Binder design against a Rhodocyclales type VI secretion system protein

Target, a type VI secretion system protein from Rhodocyclales, possibly one domain of it: MNGRVRVFLLWASLALLGGCGTVDAVKGLLGFGPPHAALRTLRVSADAGANQGSATLLDVVAIHDAAALAKLPGTGPEWFRQRAALQKALATGIEVTSLQVPAAYPAFEVDLPAGTRKAVAVIAFANYVNEAGWPAITLTPYKHAALRLQPDGIAVSGH

Starting minibinder: MENLSESVFSEKYNGVPMQLRERDGKYHVKLYLLNKKGIVELEAEFDSMEEVKEWLEEVRRQI

The two are predicted to dock like this:
């Protein structure tokens, strides 16, 4: 076998992989389907001075398709400003669990929708008093996630 | 659809974590009450936000 034949077979193999599908397409053929969130449990707690003593609005959004995910805003303030319109526009593509969390409260477990295990992503939005530029909180990769509300932010942990 | 969480959360109930979810015209609400034994969950389901608000006021009067 000379070097020309090996190079041709390598290029043909790469073309087949690159031309026919991505890792997601291969997973579909093996019965995995599109990737989905790992999230099974979510616990929330609030420190004594959380959100400067104010109750915090916290929305946990289960997203069921990539088109809906692409339309979500990147910050808590933008989410809460647009939420009514987005829920109407994206009705079947998202499922929202709305929380109000007072400061100084021990951990409790959020009641996640049954469909959360089939979501392509799970994102939390919070409406802090100090709201400039608060990012969306990505929960998608955690199996067991915890949110600890702190005075000026939210600590995310999990495994 | 109205901004359900903002209208419920801002005016009549505090001090206890609350969860609200709307699906198919049903409103599922849950409260996380703290007592000596830990957190006790109260939940109810209603056909309207008016009923949710009435329930929250009744619970508030009892605690």
């Amino acid at each position: 076998m000379n070097g020309r034949v090996r190079v041709f077979l390598l290029w043909a193999s790469l073309a087949l992989l690159g031309g026919c599908g991505t890792v997601d397409a291969v997973k579909g053929l093996l019965g995995f389907g599109p990737p989905h969130a790992a999230l099974r449990t979510l616990r929330v707690s609030a420190d004594a001075g959380a959100n400067q003593g104010s109750a915090t609005l916290l929305d946990v959004v289960a997203i069921h398709d990539a088109a809906a995910l692409a339309k979500l805003p990147g910050t808590g303030p933008e989410w809460f400003r647009q939420r009514a319109a987005l829920q109407k526009a994206l009705a079947t593509g998202i499922e929202v669990t709305s929380l109000q969390v007072p400061a100084a409260y021990p951990a409790f477990e959020v009641d996640l929708p049954a469909g959360t295990r089939k979501a392509v992503a799970v994102i939390a939005f919070a409406n802090y008093v100090n709201e400039a530029g608060w990012p969306a909180i990505t929960l998608t990769p955690y199996k067991h996630a915890a949110l600890r509300l702190q005075p000026d932010g939210i600590a995310v942990s999990g495994h | 659809m109205e901004n359900l969480s903002e209208s419920v959360f801002s005016e009549k109930y505090n001090g206890v974590p609350m969860q609200l979810r709307e699906r198919d015209g049903k409103y599922h609400v849950k409260l996380y009450l703290l007592n000596k034994k830990g957190i006790v969950e109260l939940e109810a389901e209603f056909d309207s936000m008016e009923e949710v608000k009435e329930w929250l006021e009744e619970v508030r009067r009892q605690i």

All structures and binding outcomes here are computed predictions, and none comes from an assay.

Q: Trial 1 makes the binder replacements Y13->F/L20->K/R23->N/K30->Q. The backbones of Y13 and L20 hydrogen-bond to target Q100 and S98 respectively, R23 grazes target E95, and K30 forms a salt bridge with target D111. How does the variant compare with its parent sequence, the starting design?

A: Predicted binding is much weaker, and no reliable complex emerges. Losing the salt bridge or putting a charge on the pairing strand could be responsible, but the effects cannot be separated.

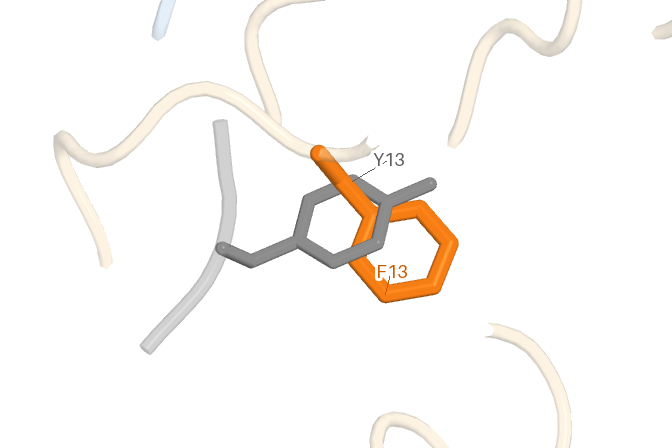
Y13->F, with no target residue near enough to draw; close-ups show old side chains in gray, new ones in orange and target residues in blue. Only one of the repeated predictions is pictured each time, with dashes for its possible hydrogen bonds; only those that persist from model to model count as bonds in the text.

Q: Trial 2 is G15->P/P17->I/Q19->L/L33->D. P17 rests against target P102, Y105 and F108, while Q19 lies along target T97 and L99 and hydrogen-bonds to the D111 backbone. G15 and L33 brush target Y105. What happens?

A: The set is predicted to diminish binding sharply, leaving the binder's placement uncertain. Moving a proline may reshape the loop, and aspartate is poorly suited to a strand.

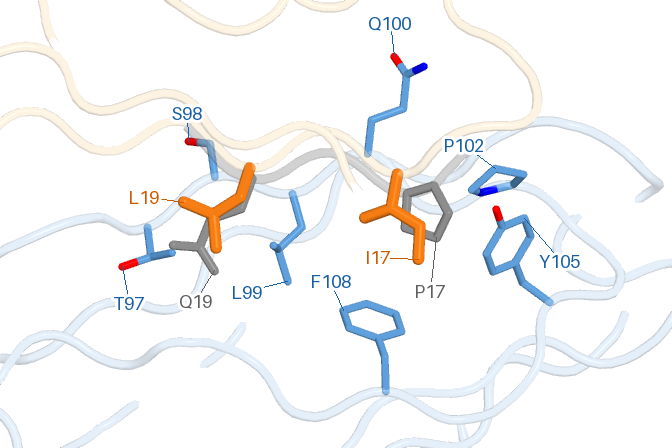
Q19->L and P17->I near target T97, L99, P102, Y105 and F108.

Q: Trial 3 tries Q19->A/H28->F. Q19 bonds to the backbone of target D111, a residue H28 only skims. Does binding change?

A: Predicted binding is about the same, so the parent sequence stays. A19 just reaches target S98 and L99, and F28 makes no lasting contact. The glutamine's hydrogen bond appears dispensable here.

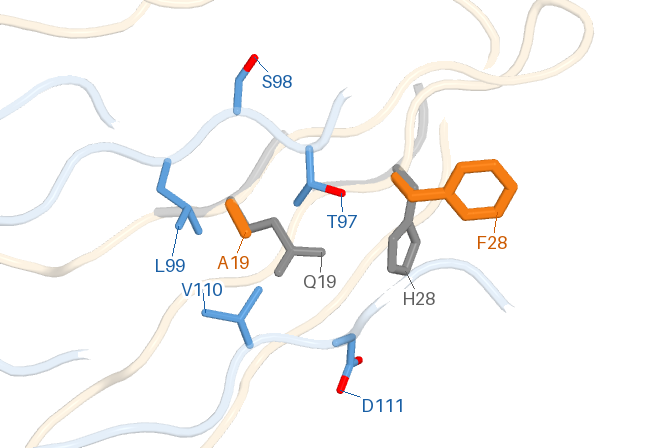
Q19->A and H28->F near target T97, S98, L99 and D111.

Q: Trial 4 combines F9->Y/M18->L/Q19->F. Helix residue F9 nestles against target L57, L99 and Q100, M18 pairs backbones with target Q100, and Q19 lies beside target T97 and L99. What is the result?

A: The variant underperforms badly in silico, with no dependable binding mode. A hydroxyl may be unwelcome in the largely nonpolar site at position 9, or a ring may crowd position 19.

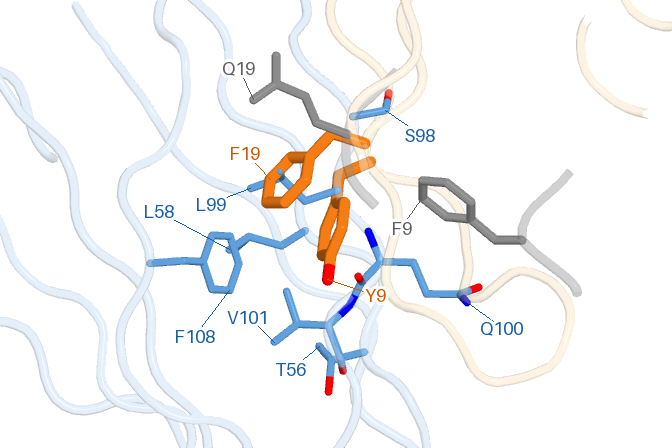
Q19->F and F9->Y near target S98, L99, Q100 and F108.

Q: In trial 5, P17->A/Q19->S/Y32->D alters Q19 and two residues that touch target F108. Y32 also hydrogen-bonds to target Y105 through its own backbone, and to the backbone of target E109. How does it fare?

A: Predicted binding is far weaker, and the complex is poorly defined. Since position 19 tolerates alanine, stripping nonpolar cover from target F108 is the likelier cause.

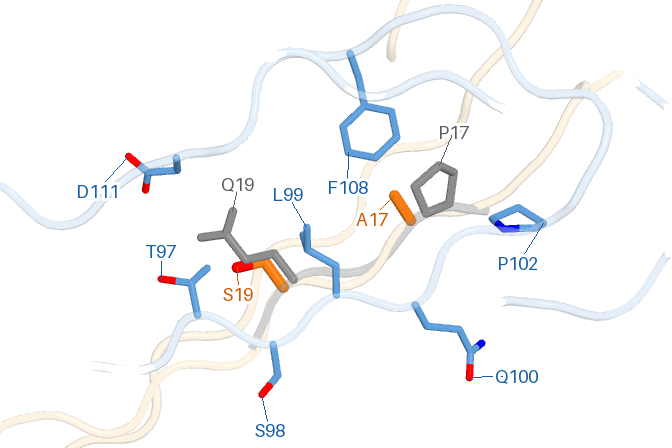
Q19->S and P17->A near target T97, L99, P102, F108 and D111.

Q: Trial 6 is F9->Y/Q19->N/K30->R. F9 contacts target L57, L99 and Q100, and both Q19 and K30 engage target D111. What do these similar side chains do?

A: They are predicted to diminish binding greatly, and no convincing arrangement forms. Arginine keeps the charge and asparagine the amide, but their reach differs. F9->Y, shared with trial 4, is also a suspect.

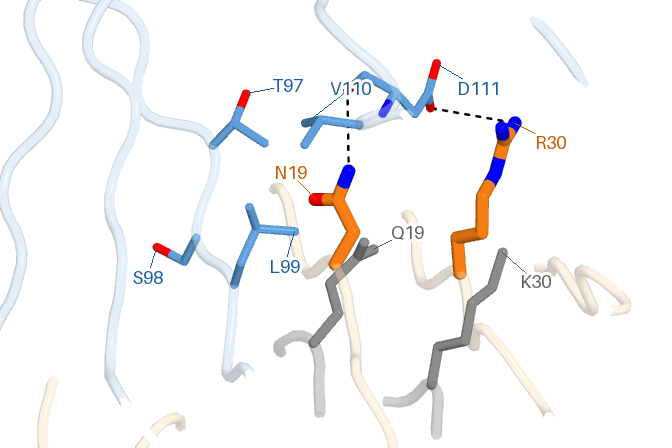
Q19->N and K30->R near target T97, L99, V110 and D111.

Q: Trial 7 pairs F9->Y/I39->A. F9 sits against target L57 and L99, and I39 against target P106 and F108. What follows?

A: Predicted binding is again much weaker, with no trustworthy placement. Every variant with Y9 has fared poorly, though it never appears alone, and alanine probably leaves a gap beside target F108.

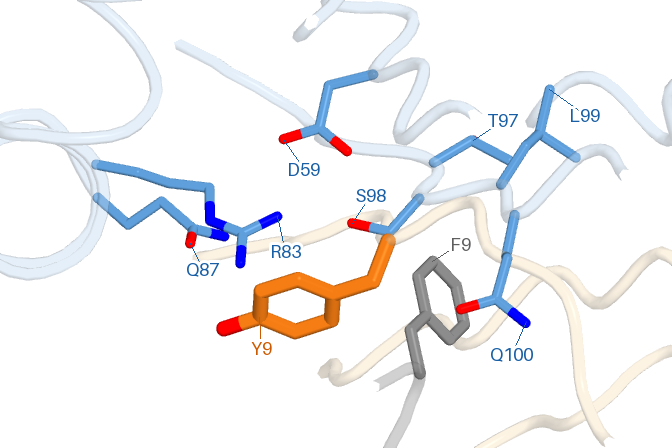
F9->Y near target D59, S98, L99 and Q100.

Q: Trial 8 makes R21->K/Y32->G. R21 lies along target V96, T97 and P113, hydrogen-bonds to T97 and the D111 backbone, and forms a salt bridge with D111. Y32 covers target F108. How does the pair do?

A: It underperforms severely in silico, and the docking is unresolved. Lysine cannot reproduce arginine's spread of hydrogen bonds, while glycine removes a ring and may loosen its strand. Either could suffice.

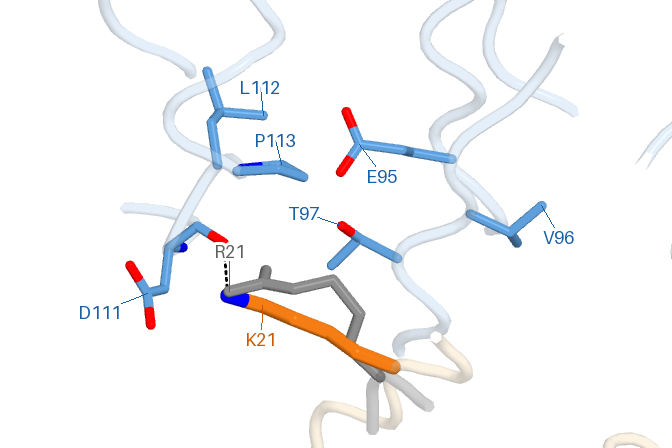
R21->K near target V96, T97, D111 and P113.

Q: Trial 9 is M1->V/R21->I. M1 has no stable target contact, whereas R21 links target T97 and D111. What is the effect?

A: Predicted binding is far weaker, without a credible complex. With M1 uninvolved, the likely cause is isoleucine, which offers neither charge nor side-chain hydrogen bonds.

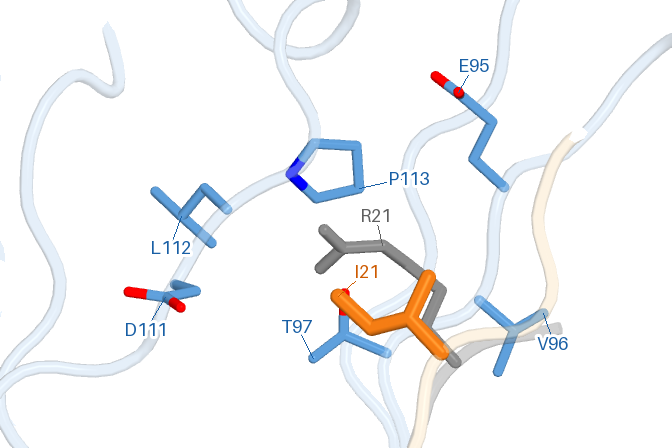
R21->I near target V96, T97, D111 and P113.

Q: Trial 10 tests G15->R/L20->M/I39->V. G15 skims target P102 and Y105, L20 pairs backbones with target S98, and I39 leans on target P106 and F108. Which way does it go?

A: The combination is predicted to diminish binding. R15 and M20 keep their predecessors' contacts, but V39 only brushes target Y105 through F108. The shorter side chain may fill this patch less well, consistent with trial 7.

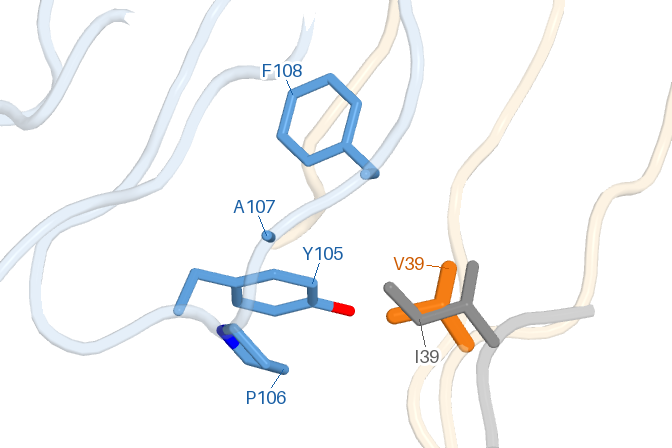
I39->V near target Y105, P106, A107 and F108.

Q: Trial 11 introduces M1->R/E41->H. M1 makes no persistent target contact, and E41 grazes target E109. Do they matter?

A: Predicted binding is essentially unchanged. Neither new residue holds onto the target, which suggests both positions are peripheral. The binder shifts and loses L34's backbone bond to target Y105 at no evident cost.

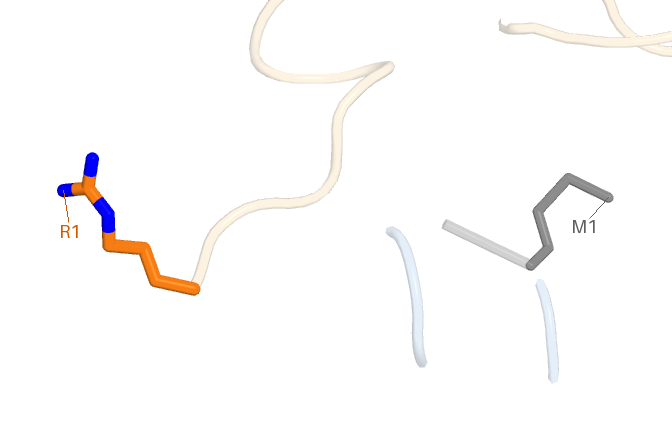
M1->R, with no target residue close enough to show.

Q: Trial 12 is N3->E/R23->Y. N3 hydrogen-bonds to target R83, and R23 lightly touches target E95. What comes of it?

A: The variant matches the parent sequence in silico and is set aside. Neither new residue engages the target, and R21 loses its bond to the target D111 backbone. Binder E43 no longer sits close to the like-charged D111, which may offset the losses.

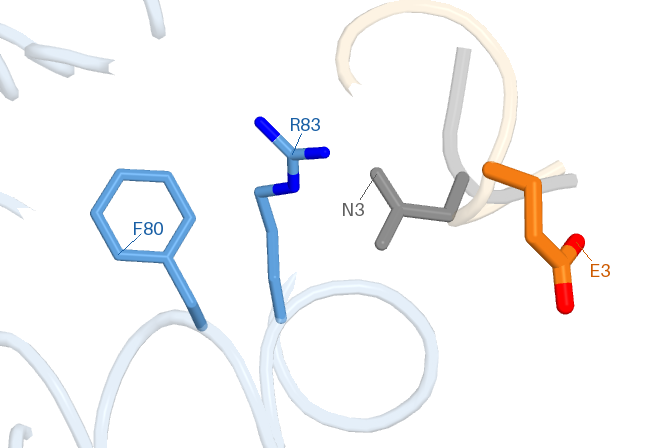
N3->E near target F80 and R83.

Q: Trial 13 makes M18->I/Y32->F. M18 pairs backbones with target Q100, and Y32 contacts target Y105, F108 and the E109 backbone. What is the outcome?

A: The pair is predicted to boost binding and gives the new parent sequence. I18 keeps the pairing. F32 retains the Y105 and F108 contacts but drops the E109 bond, so the ring seems to matter more than the hydroxyl. The contacts do not explain the gain, though isoleucine may steady the strand.

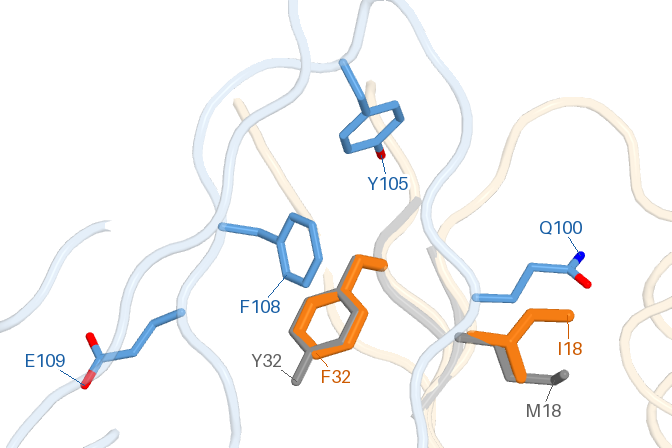
Y32->F and M18->I near target Q100, Y105, F108 and E109.

Q: Trial 14 tries M1->L/W55->M. In this parent sequence M1 rests on target Q87, while W55 makes no regular target contact. Is there a difference?

A: Predicted binding holds about level, and neither replacement is kept. Neither new residue has a lasting target contact, and R21 loses its bond to target T97. That bond and the M1 contact seem expendable here.

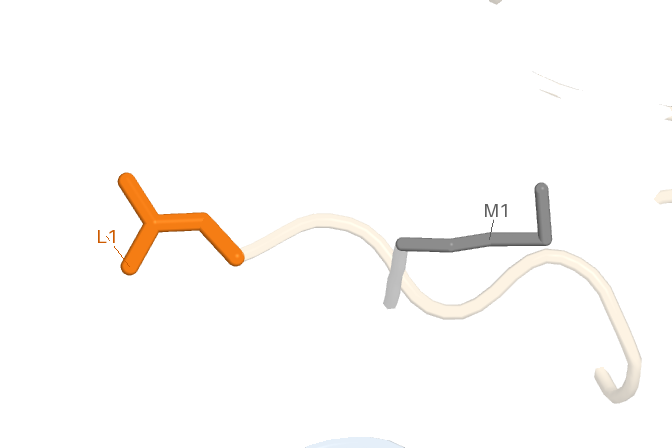
M1->L, with no target residue within drawing range.

Q: Trial 15 is N3->H/E6->D/N14->S. N3 now only brushes target R83, and E6 and N14 have no settled target partners. How does it compare?

A: Predicted binding is stronger, and all three carry forward. H3 lies against target R83 and A84 and hydrogen-bonds to Q87. D6 forms a salt bridge with target R83, and S14 skims target A55, Q100 and P102. A better grip on the target helix plausibly outweighs two losses, F9's backbone bond to target Q100 and L34's packing against target Y105.

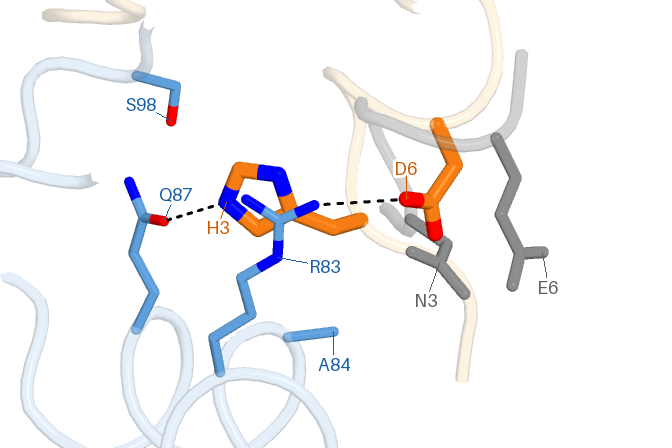
N3->H and E6->D near target R83, A84, Q87 and S98.

Q: Trial 16 combines F9->L/Y13->K/V16->N/L33->A. F9 touches target L57 and S98 through Q100, Y13's backbone bonds to target Q100, and V16 and L33 graze target Y105. What happens?

A: The variant outperforms the parent sequence in silico and takes its place. L9 contacts target L57 and bonds to Q100 through its backbone, while K13, N16 and A33 touch the target only lightly. Binder L4, S5 and L34 gain packing against target S98, L57 and Y105 respectively. D6's salt bridge, K30's packing and L34's backbone bond are lost. The smaller leucine may let the helix settle closer, though no replacement can be credited alone.

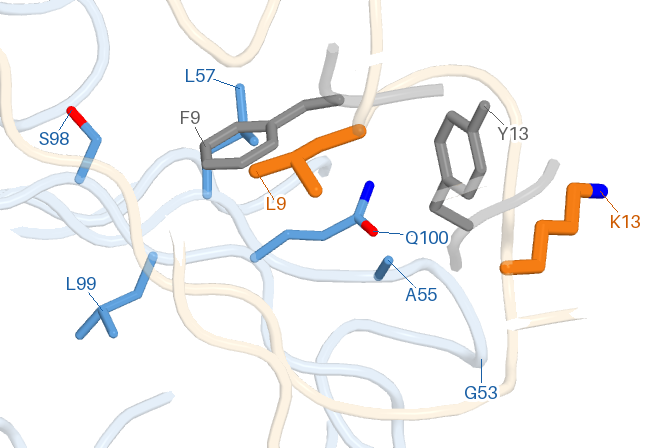
F9->L and Y13->K near target G53, A55, L57 and Q100.

Q: Trial 17 makes S5->A/L9->F/V40->R. S5 touches target L57 and hydrogen-bonds to R83, L9 meets target L57 and Q100, and V40 has no consistent target contact. What is the result?

A: Predicted binding is about equal, so the parent sequence stands. A5 loses the hydrogen bond, R40 finds no partner, and L4 leaves target S98. F9 spreads across target L57 to Q100's strand, D6 regains its salt bridge, and S10's backbone bonds to target Q100. These changes may cancel, and leucine is not clearly superior at position 9.

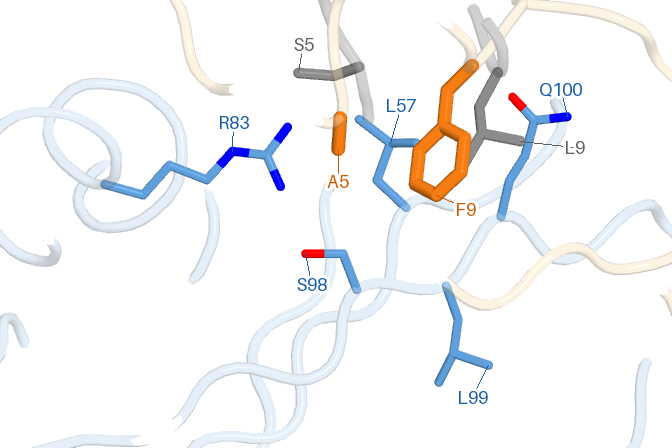
L9->F and S5->A near target L57, R83, S98, L99 and Q100.

The best design carries the replacements from trials 13, 15 and 16, and its predicted binding is far stronger than the starting design's: MEHLSDSVLSEKKSGNPIQLRERDGKYHVKLFALNKKGIVELEAEFDSMEEVKEWLEEVRRQI

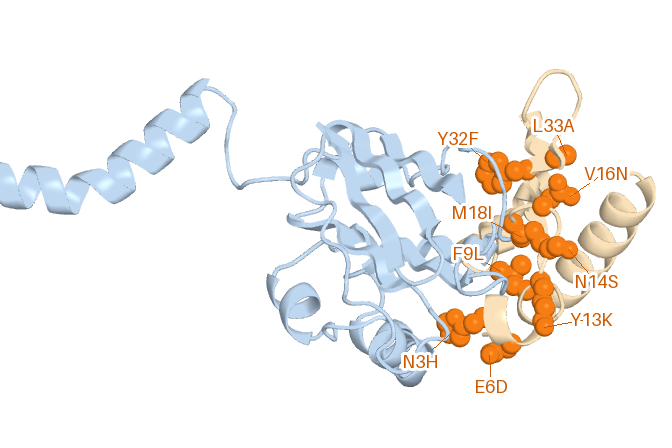
The final complex, with the target pale blue, the binder pale orange and side chains that differ from the start as orange spheres.

The predictions favor a binder strand whose positions 18 and 20 pair backbones with target Q100 and S98. Arginine at binder position 21 reaches target T97 and D111, and lysine at 30 adds a salt bridge to D111, though it is never tested alone. The target patch of P102, Y105, P106 and F108 suits nonpolar cover from binder P17, F32, L34 and I39. Leucine or phenylalanine fits binder position 9 beside target L57, and the polar H3 and S5 suit target R83.

The predictions argue against replacing binder R21, shrinking I39, removing the ring at 32 or placing tyrosine at 9, although each of these comes with other replacements. Binder positions 1, 28, 40, 41 and 55 appear to offer little leverage.